Researcher: The target is a C-type lysozyme inhibitor domain-containing protein from Burkholderiaceae: MKRLLACTLAMLGAQAAFAMPLTVPQIQTASTQTTRYDCKGGKSVTVLYTNTRNHQSFAALTVDGRKLLFVNVIAGSGAKYVADQYTWWTKGPQANLYDEMAAKDSSPLLADCETRKK

The starting nanobody, numbered sequentially along its chain, is: QVQLQESGGGLVQAGGSLRLSCKASGITLDTYEVTWYRQAPGKERELVALIGPFDVTETVDSVKGRFTISRDNVQNTVYLEMNNLKPEDTAVYYCNARFEVSGKDYWGQGTQVTVSS

Here is the predicted structure of the unmutated complex.
Amino acid sequence: MKRLLACTLAMLGAQAAFAMPLTVPQIQTASTQTTRYDCKGGKSVTVLYTNTRNHQSFAALTVDGRKLLFVNVIAGSGAKYVADQYTWWTKGPQANLYDEMAAKDSSPLLADCETRKK
Amino acid sequence: QVQLQESGGGLVQAGGSLRLSCKASGITLDTYEVTWYRQAPGKERELVALIGPFDVTETVDSVKGRFTISRDNVQNTVYLEMNNLKPEDTAVYYCNARFEVSGKDYWGQGTQVTVSS
């Protein structure tokens, strides 16, 4: 007469979720550069630029708690980077951040940004 | 109910070390620019060091090589490691957390650092 109820209580530990960075192994990094900008009204932003071996370009910046990856797109002048509703647009050392869903005559979210000297 | 709480201040002999902590509740510091300021009696508040969202740091020349800022996102805390302290480092040290784009910010109440000769 056989009743072996081996209730093995497996320890259900709370598993900490590992936050892994996004990777795209098919696209190799060629260079990265971090640039700080000082903008109108005492505002500032830090931008991490990534250029890839396949000649794409990205800009990572934080918009009010959201770390966003902007993708370079074709522009008539300067370098235009887009993510969500936002445009980060650089011309040499100068740049602006636009909210493309703002009212037509709204100011940029960041205006007259210049690279921080030294 | 956002709060920044500084700790780790106190009295120390010249040449000594302290580590200041800025612990946050109600916000997550990893998306903020966090700045340590200090204010000595009769002087204007001055920036000491900052750490940005991508862990880019800046330190003013007067403390460069002596002070190091760092962030622990698990503890939601920013540290200021202060070494080789001098009497002129005596001040109330304040933590500030600011969103880079909107400029929305929060301040701690400050912690006193006193360096005796």

Modeller: All structures and changes in binding here are computed predictions, with no experimental test behind them.

Researcher: What happens when the binder takes Thr28 to Ile and Thr31 to Val in CDR1, with Phe99 to Leu in CDR3?

Modeller: This mutant is predicted to strengthen binding and becomes the running best. Val31 rests against target Gly65 and Lys67 as threonine did, Leu99 keeps target Asp64 but leaves Gly65, and position 28 makes no lasting contact either way. Binder Pro53 also leaves target Thr62, and binder Glu100 loses its salt bridge to target Arg36. These contacts don't explain the gain, and no single mutation can be credited.

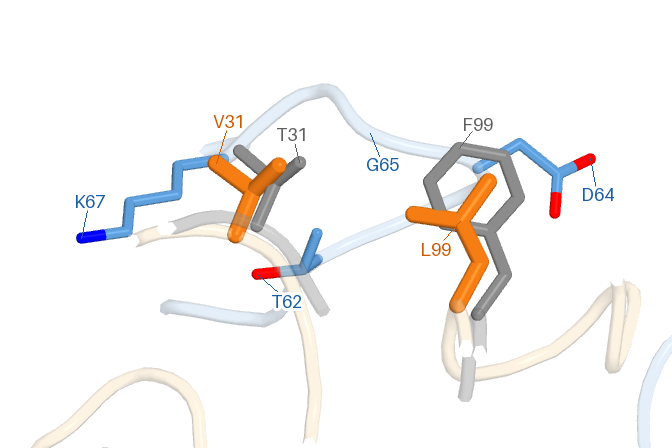
Thr31 to Val and Phe99 to Leu, with old side chains gray, new ones orange, and target Asp64, Gly65 and Lys67 blue. Throughout, dashed lines are the polar contacts of just the one model drawn; the discussion ignores those that don't recur across predictions.

Researcher: On that background, what does Val101 to Leu do in CDR3?

Modeller: It is predicted to weaken binding. Valine sits against target Leu97 and Leu110, and leucine keeps both while reaching Val63. The patch is hydrophobic, but its shape may suit the compact valine better.

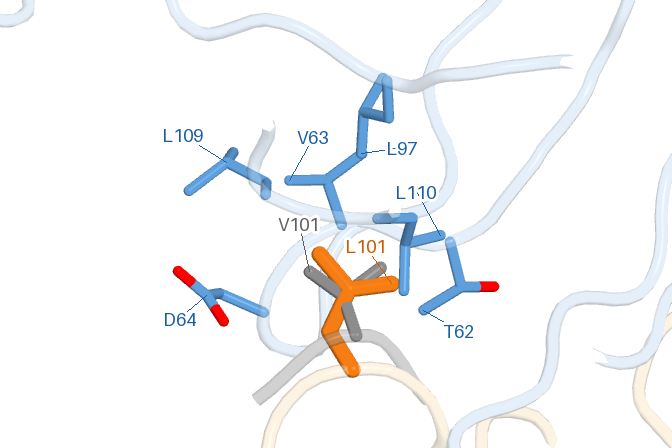
Val101 to Leu beside target Val63, Leu97, Leu109 and Leu110.

Researcher: And Val31 to Ile in CDR1?

Modeller: Predicted binding weakens. Both side chains lie against target Gly65 and Lys67, so the extra carbon finds no new partner, and the contacts offer no clear reason for the loss.

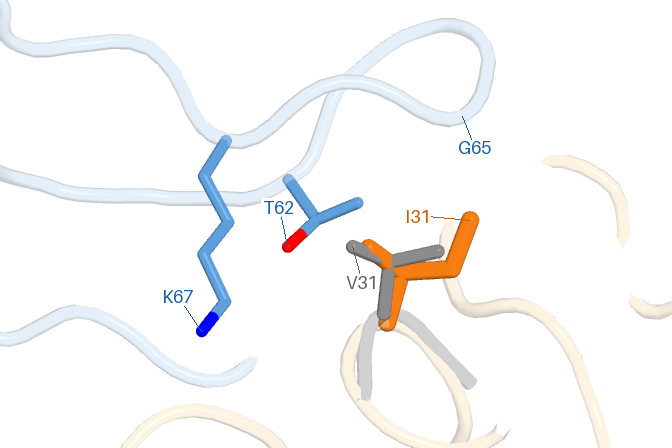
Val31 to Ile with target Thr62, Gly65 and Lys67.

Researcher: What about an aromatic in each loop: Asp30 to Tyr, Val56 to Phe and Glu100 to Tyr?

Modeller: Together they are predicted to weaken binding greatly. In the running best, Asp30 forms a salt bridge with target Lys67, Val56 touches target Thr34 and Thr46, and Glu100 hydrogen bonds to that same Thr46. The mutant cannot be placed reliably on the target, so its contacts are unknown. Added bulk and lost charge are both plausible causes.

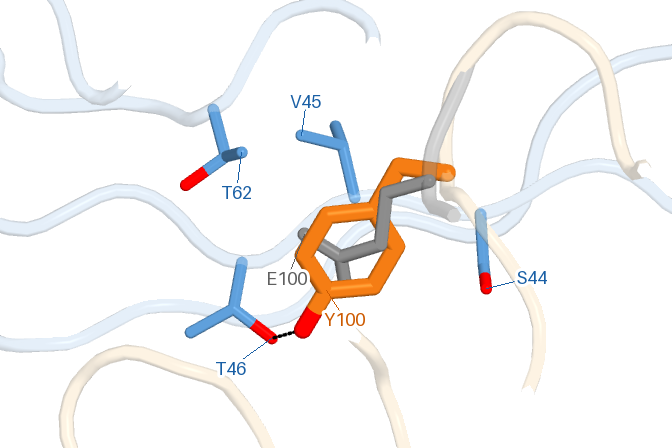
Glu100 to Tyr near target Ser44, Val45, Thr46 and Thr62.

Researcher: How does Glu33 to Tyr in CDR1 fare alongside Glu100 to Arg and Ser102 to Leu in CDR3?

Modeller: Binding is expected to be much weaker, and the bound arrangement is again uncertain. The mutations remove the side chains with which Glu33 pairs with target Arg36, Glu100 bonds to target Thr46, and Ser102 bonds to target Asp64. An arginine near Arg36 might also be repelled, though its share cannot be separated out.

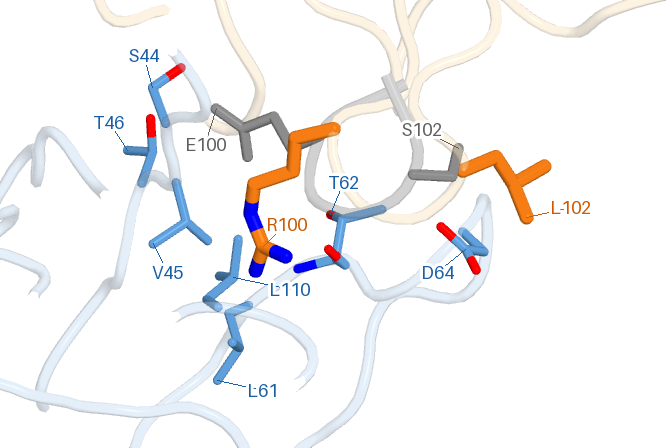
Glu100 to Arg and Ser102 to Leu, laid onto the earlier design's pose, with target Ser44, Thr46 and Asp64.

Researcher: What if the only mutation is Ser102 to Gly?

Modeller: That is predicted to weaken binding. Serine hydrogen bonds to target Asp64 through its backbone and side chain, whereas glycine only grazes it. The lost bonds need not be the cause, since glycine may also make CDR3 more flexible and costlier to hold in place.

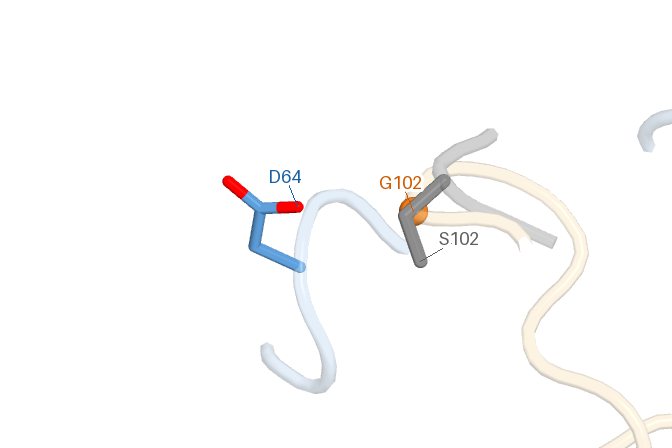
Ser102 to Gly next to target Asp64.

Researcher: In CDR2, what comes of Gly52 to Ala?

Modeller: It is predicted to strengthen binding, and this mutant is now the running best. Glycine has no stable contact, while alanine's methyl group settles against target Arg36. Binder Glu100 regains its salt bridge to that arginine, and binder Glu33 adds a hydrogen bond to target Ser44. The methyl may fill a small gap and steady the surrounding polar network.

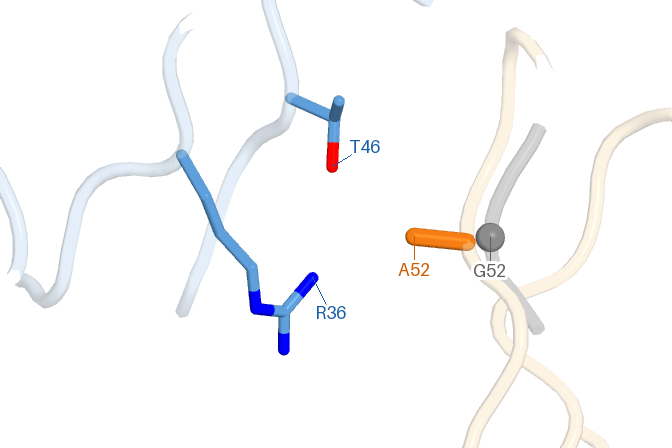
Gly52 to Ala with target Arg36 and Thr46.

Researcher: With Ala52 in place, what about Glu58 to Trp in the same loop?

Modeller: Modelled binding gets weaker. Glutamate forms salt bridges with target Arg36 and Arg116, and tryptophan holds on to neither. An aromatic ring can stack on arginine, but this spot appears to prefer a negative charge.

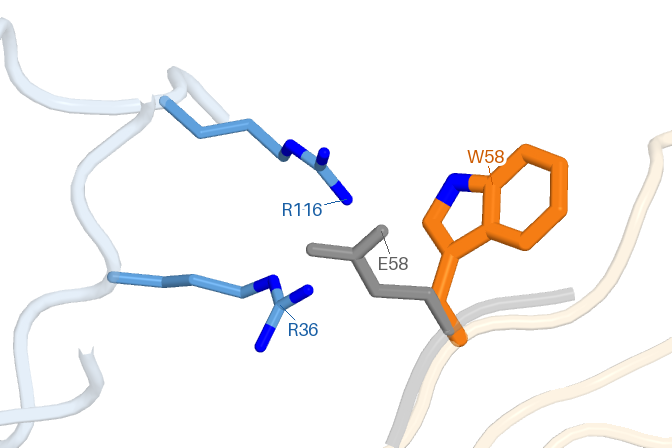
Glu58 to Trp with target Arg36 and Arg116.

Researcher: And the same exchange in CDR1, Glu33 to Trp?

Modeller: The prediction is a large weakening of binding. Glutamate's salt bridge to target Arg36 and hydrogen bond to target Ser44 are given up, and no trustworthy bound structure emerges. A bulky neutral ring probably fits this polar site poorly.

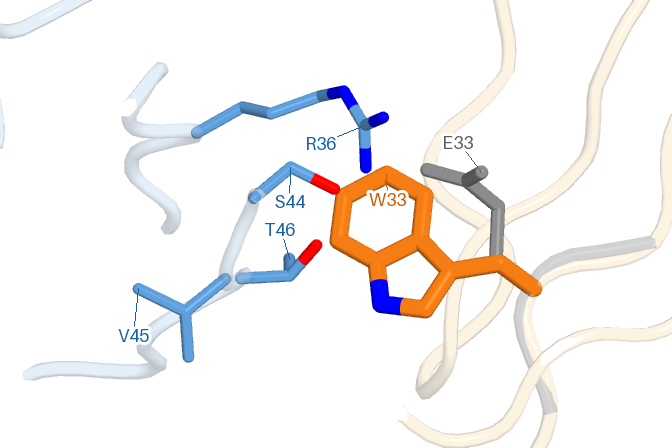
Glu33 to Trp, laid onto the earlier design's pose, with target Arg36, Ser44, Val45 and Thr46.

Researcher: What does Phe54 to Leu do in CDR2?

Modeller: It is predicted to weaken binding. The phenyl ring spreads across Thr46, Leu48, Ala60 and Leu61 on the target's strands, while leucine keeps only Leu48. Being hydrophobic seems insufficient without the breadth to cover this surface.

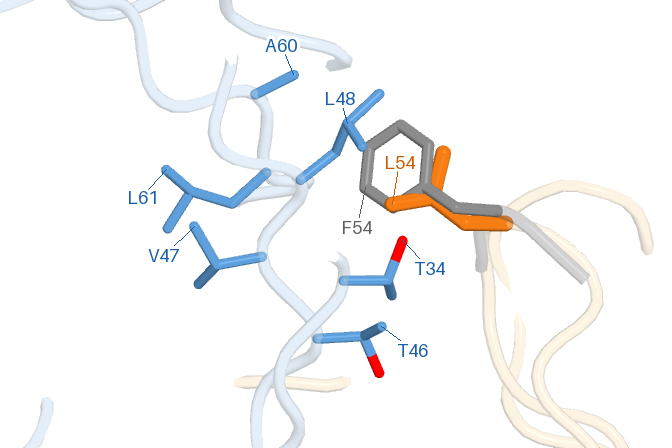
Phe54 to Leu with target Thr46, Leu48, Ala60 and Leu61.

Researcher: Suppose Phe54 to Val comes with Arg98 to Gln and Glu100 to Thr in CDR3?

Modeller: Predicted binding weakens sharply. Val54 retains target Thr46 and Leu48 but misses Ala60 and Leu61. Gln98 lacks arginine's hydrogen bond to the backbone of target Gly42. Thr100 bonds to the backbone of target Thr62, giving up glutamate's links to Arg36 and Thr46. With several sites disturbed, the cost cannot be assigned to one.

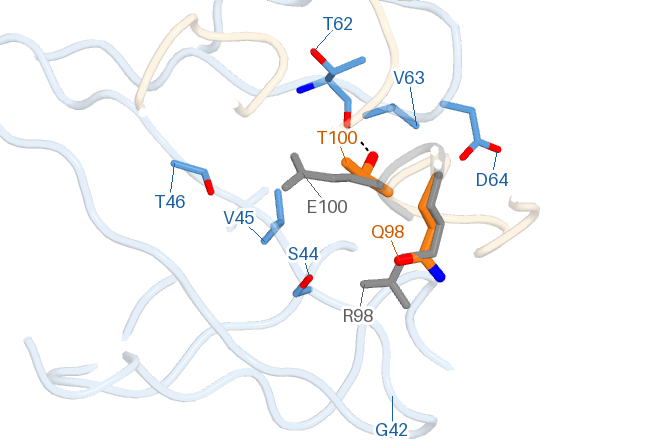
Glu100 to Thr and Arg98 to Gln near target Gly42, Thr46 and Thr62.

Researcher: How about Ser102 to Thr in CDR3?

Modeller: Binding is predicted to stay about the same, so the running best keeps serine. Threonine loses the hydrogen bonds to target Asp64 and just brushes target Lys43, while binder Phe54 gains contact with target Lys67. Those bonds therefore look dispensable or replaceable, which fits flexibility being part of glycine's problem.

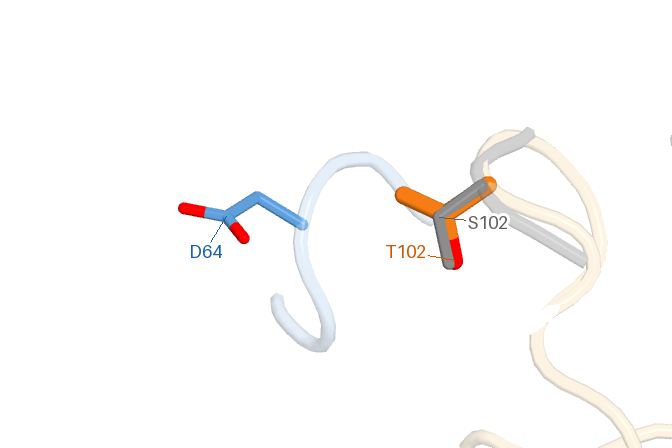
Ser102 to Thr next to target Asp64.

Researcher: What follows from Ala52 to Asn and Pro53 to Val in CDR2, plus Leu99 to Phe?

Modeller: This mutant is predicted to weaken binding substantially. Asn52 lacks alanine's contact with target Arg36, and Phe99 lacks leucine's with target Asp64. Where proline only skims the target, Val53 makes a backbone hydrogen bond to its Lys67. That and other new backbone bonds apparently fail to offset the losses, which include binder Glu33's bond to target Ser44.

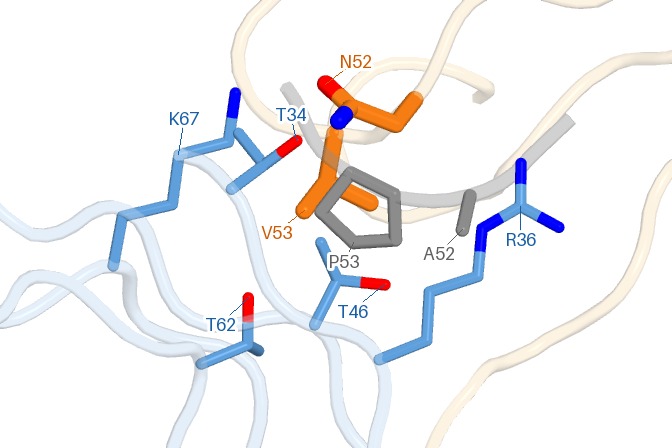
Pro53 to Val and Ala52 to Asn with target Arg36, Thr46, Thr62 and Lys67.

Researcher: And Ile28 to Thr, Ala52 to Gly and, in CDR3, Asp105 to Glu?

Modeller: Much weaker binding is predicted. Positions 28 and 105 have no lasting target contact before or after. Gly52 loses touch with target Arg36, and binder Glu33, Phe54 and Glu58 lose contacts with target Ser44, Thr46 and Arg116, respectively. This agrees with the earlier benefit of alanine alone, although the other mutations may contribute.

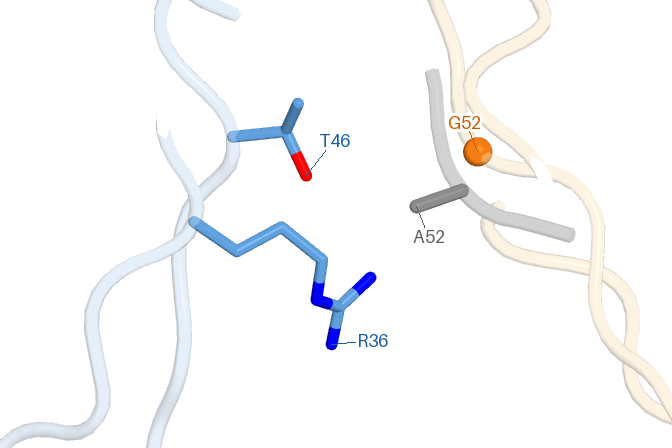
Ala52 to Gly with target Arg36 and Thr46.

Researcher: What about Leu50 to Asp in CDR2, combined with Glu100 to Asn and Ser102 to Tyr?

Modeller: The combination is expected to weaken binding greatly. Asp50 forms a salt bridge with target Arg36, which leucine hardly reaches. However, Asn100 loses glutamate's bridge to that arginine and its bonds to target Thr46, and Tyr102 leans on target Asp64 without serine's hydrogen bonds. The new charge pair seemingly cannot make up for a disrupted CDR3.

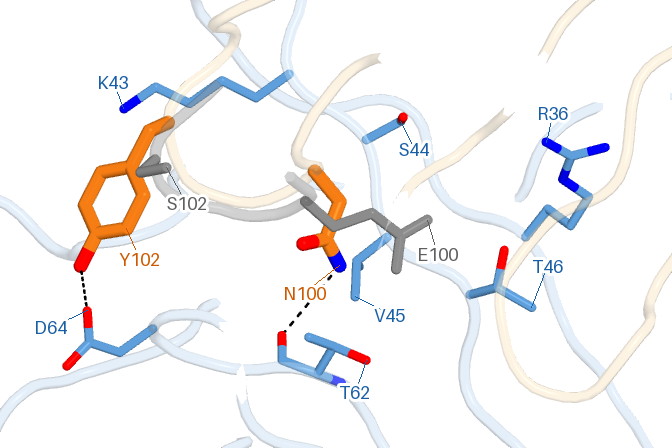
Glu100 to Asn and Ser102 to Tyr with target Arg36, Thr46, Thr62 and Asp64.

Researcher: What does Glu100 to Asp do by itself?

Modeller: It is predicted to weaken binding. The charge is unchanged, but the shorter side chain loses target Arg36 and Thr46. It instead bonds to the backbone of target Asp64, bringing like charges close together. Reach evidently matters here.

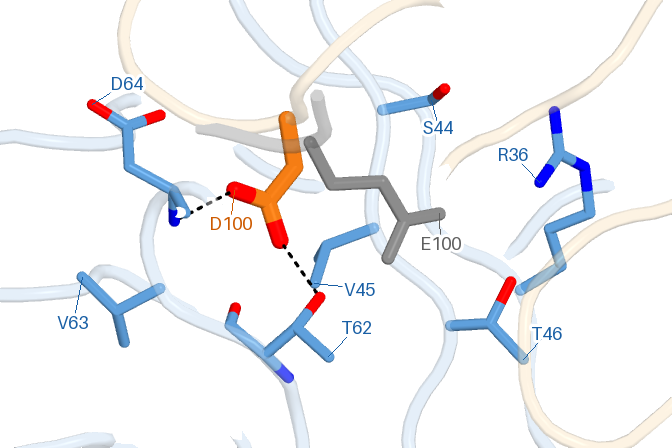
Glu100 to Asp with target Arg36, Val45, Thr46 and Asp64.

Researcher: And Glu100 to Gln?

Modeller: Predicted binding weakens here too. Glutamine has the length to keep the hydrogen bonds to target Thr46, but its neutral amide cannot form the salt bridge with target Arg36. Taken with aspartate, this suggests the position needs both length and charge.

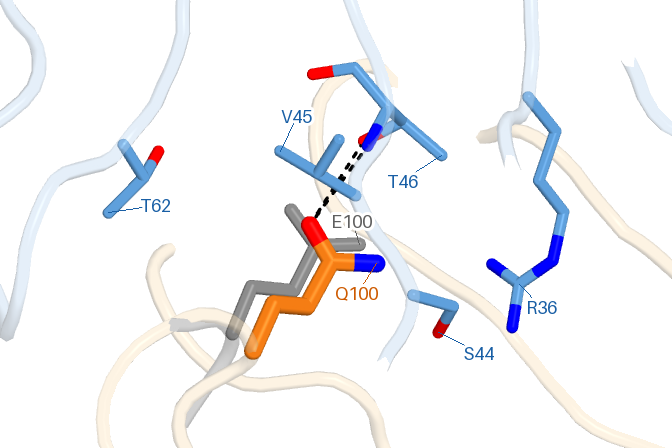
Glu100 to Gln with target Arg36, Ser44, Val45 and Thr46.

Researcher: What happens with Phe54 to Ser in CDR2?

Modeller: That is predicted to weaken binding severely. Serine gives up the ring's contacts with target Leu48, Ala60 and Leu61 and only skims Thr34 and Thr46. Binder Glu33 and Glu100 also lose contact with target Ser44. The penalty exceeds leucine's, consistent with a need for broad nonpolar coverage.

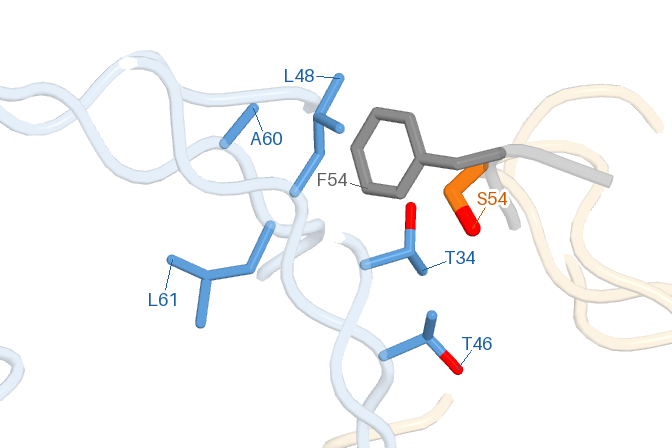
Phe54 to Ser with target Thr34, Thr46, Leu48, Ala60 and Leu61.

Researcher: Which design is best overall?

Modeller: The one carrying Thr28 to Ile, Thr31 to Val, Gly52 to Ala and Phe99 to Leu, which is predicted to bind far more strongly than the starting nanobody: QVQLQESGGGLVQAGGSLRLSCKASGIILDVYEVTWYRQAPGKERELVALIAPFDVTETVDSVKGRFTISRDNVQNTVYLEMNNLKPEDTAVYYCNARLEVSGKDYWGQGTQVTVSS

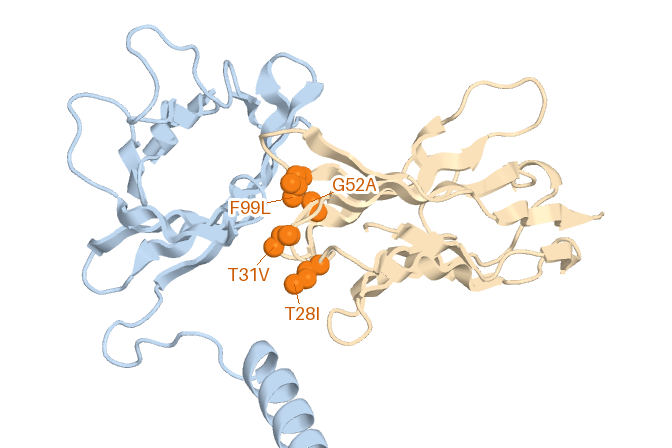
The final complex, with the target pale blue, the binder pale orange, and side chains that differ from the start as orange spheres.

Researcher: What does this target want from a binder?

Modeller: The predictions favor glutamates at binder positions 33, 58 and 100, gathered around target Arg36 and also reaching its Ser44, Arg116 and Thr46, respectively. They favor a small alanine at 52 against that same Arg36, and a broad phenylalanine at 54 across target Thr46, Leu48, Ala60 and Leu61. Valine is preferred over slightly larger side chains at binder position 31, beside target Gly65 and Lys67, and at 101, on the target's leucine patch. Serine and threonine serve about equally at binder position 102.

They argue against swapping those glutamates for aromatics, shortening or neutralizing Glu100, shrinking Phe54, or placing glycine at 52 or 102.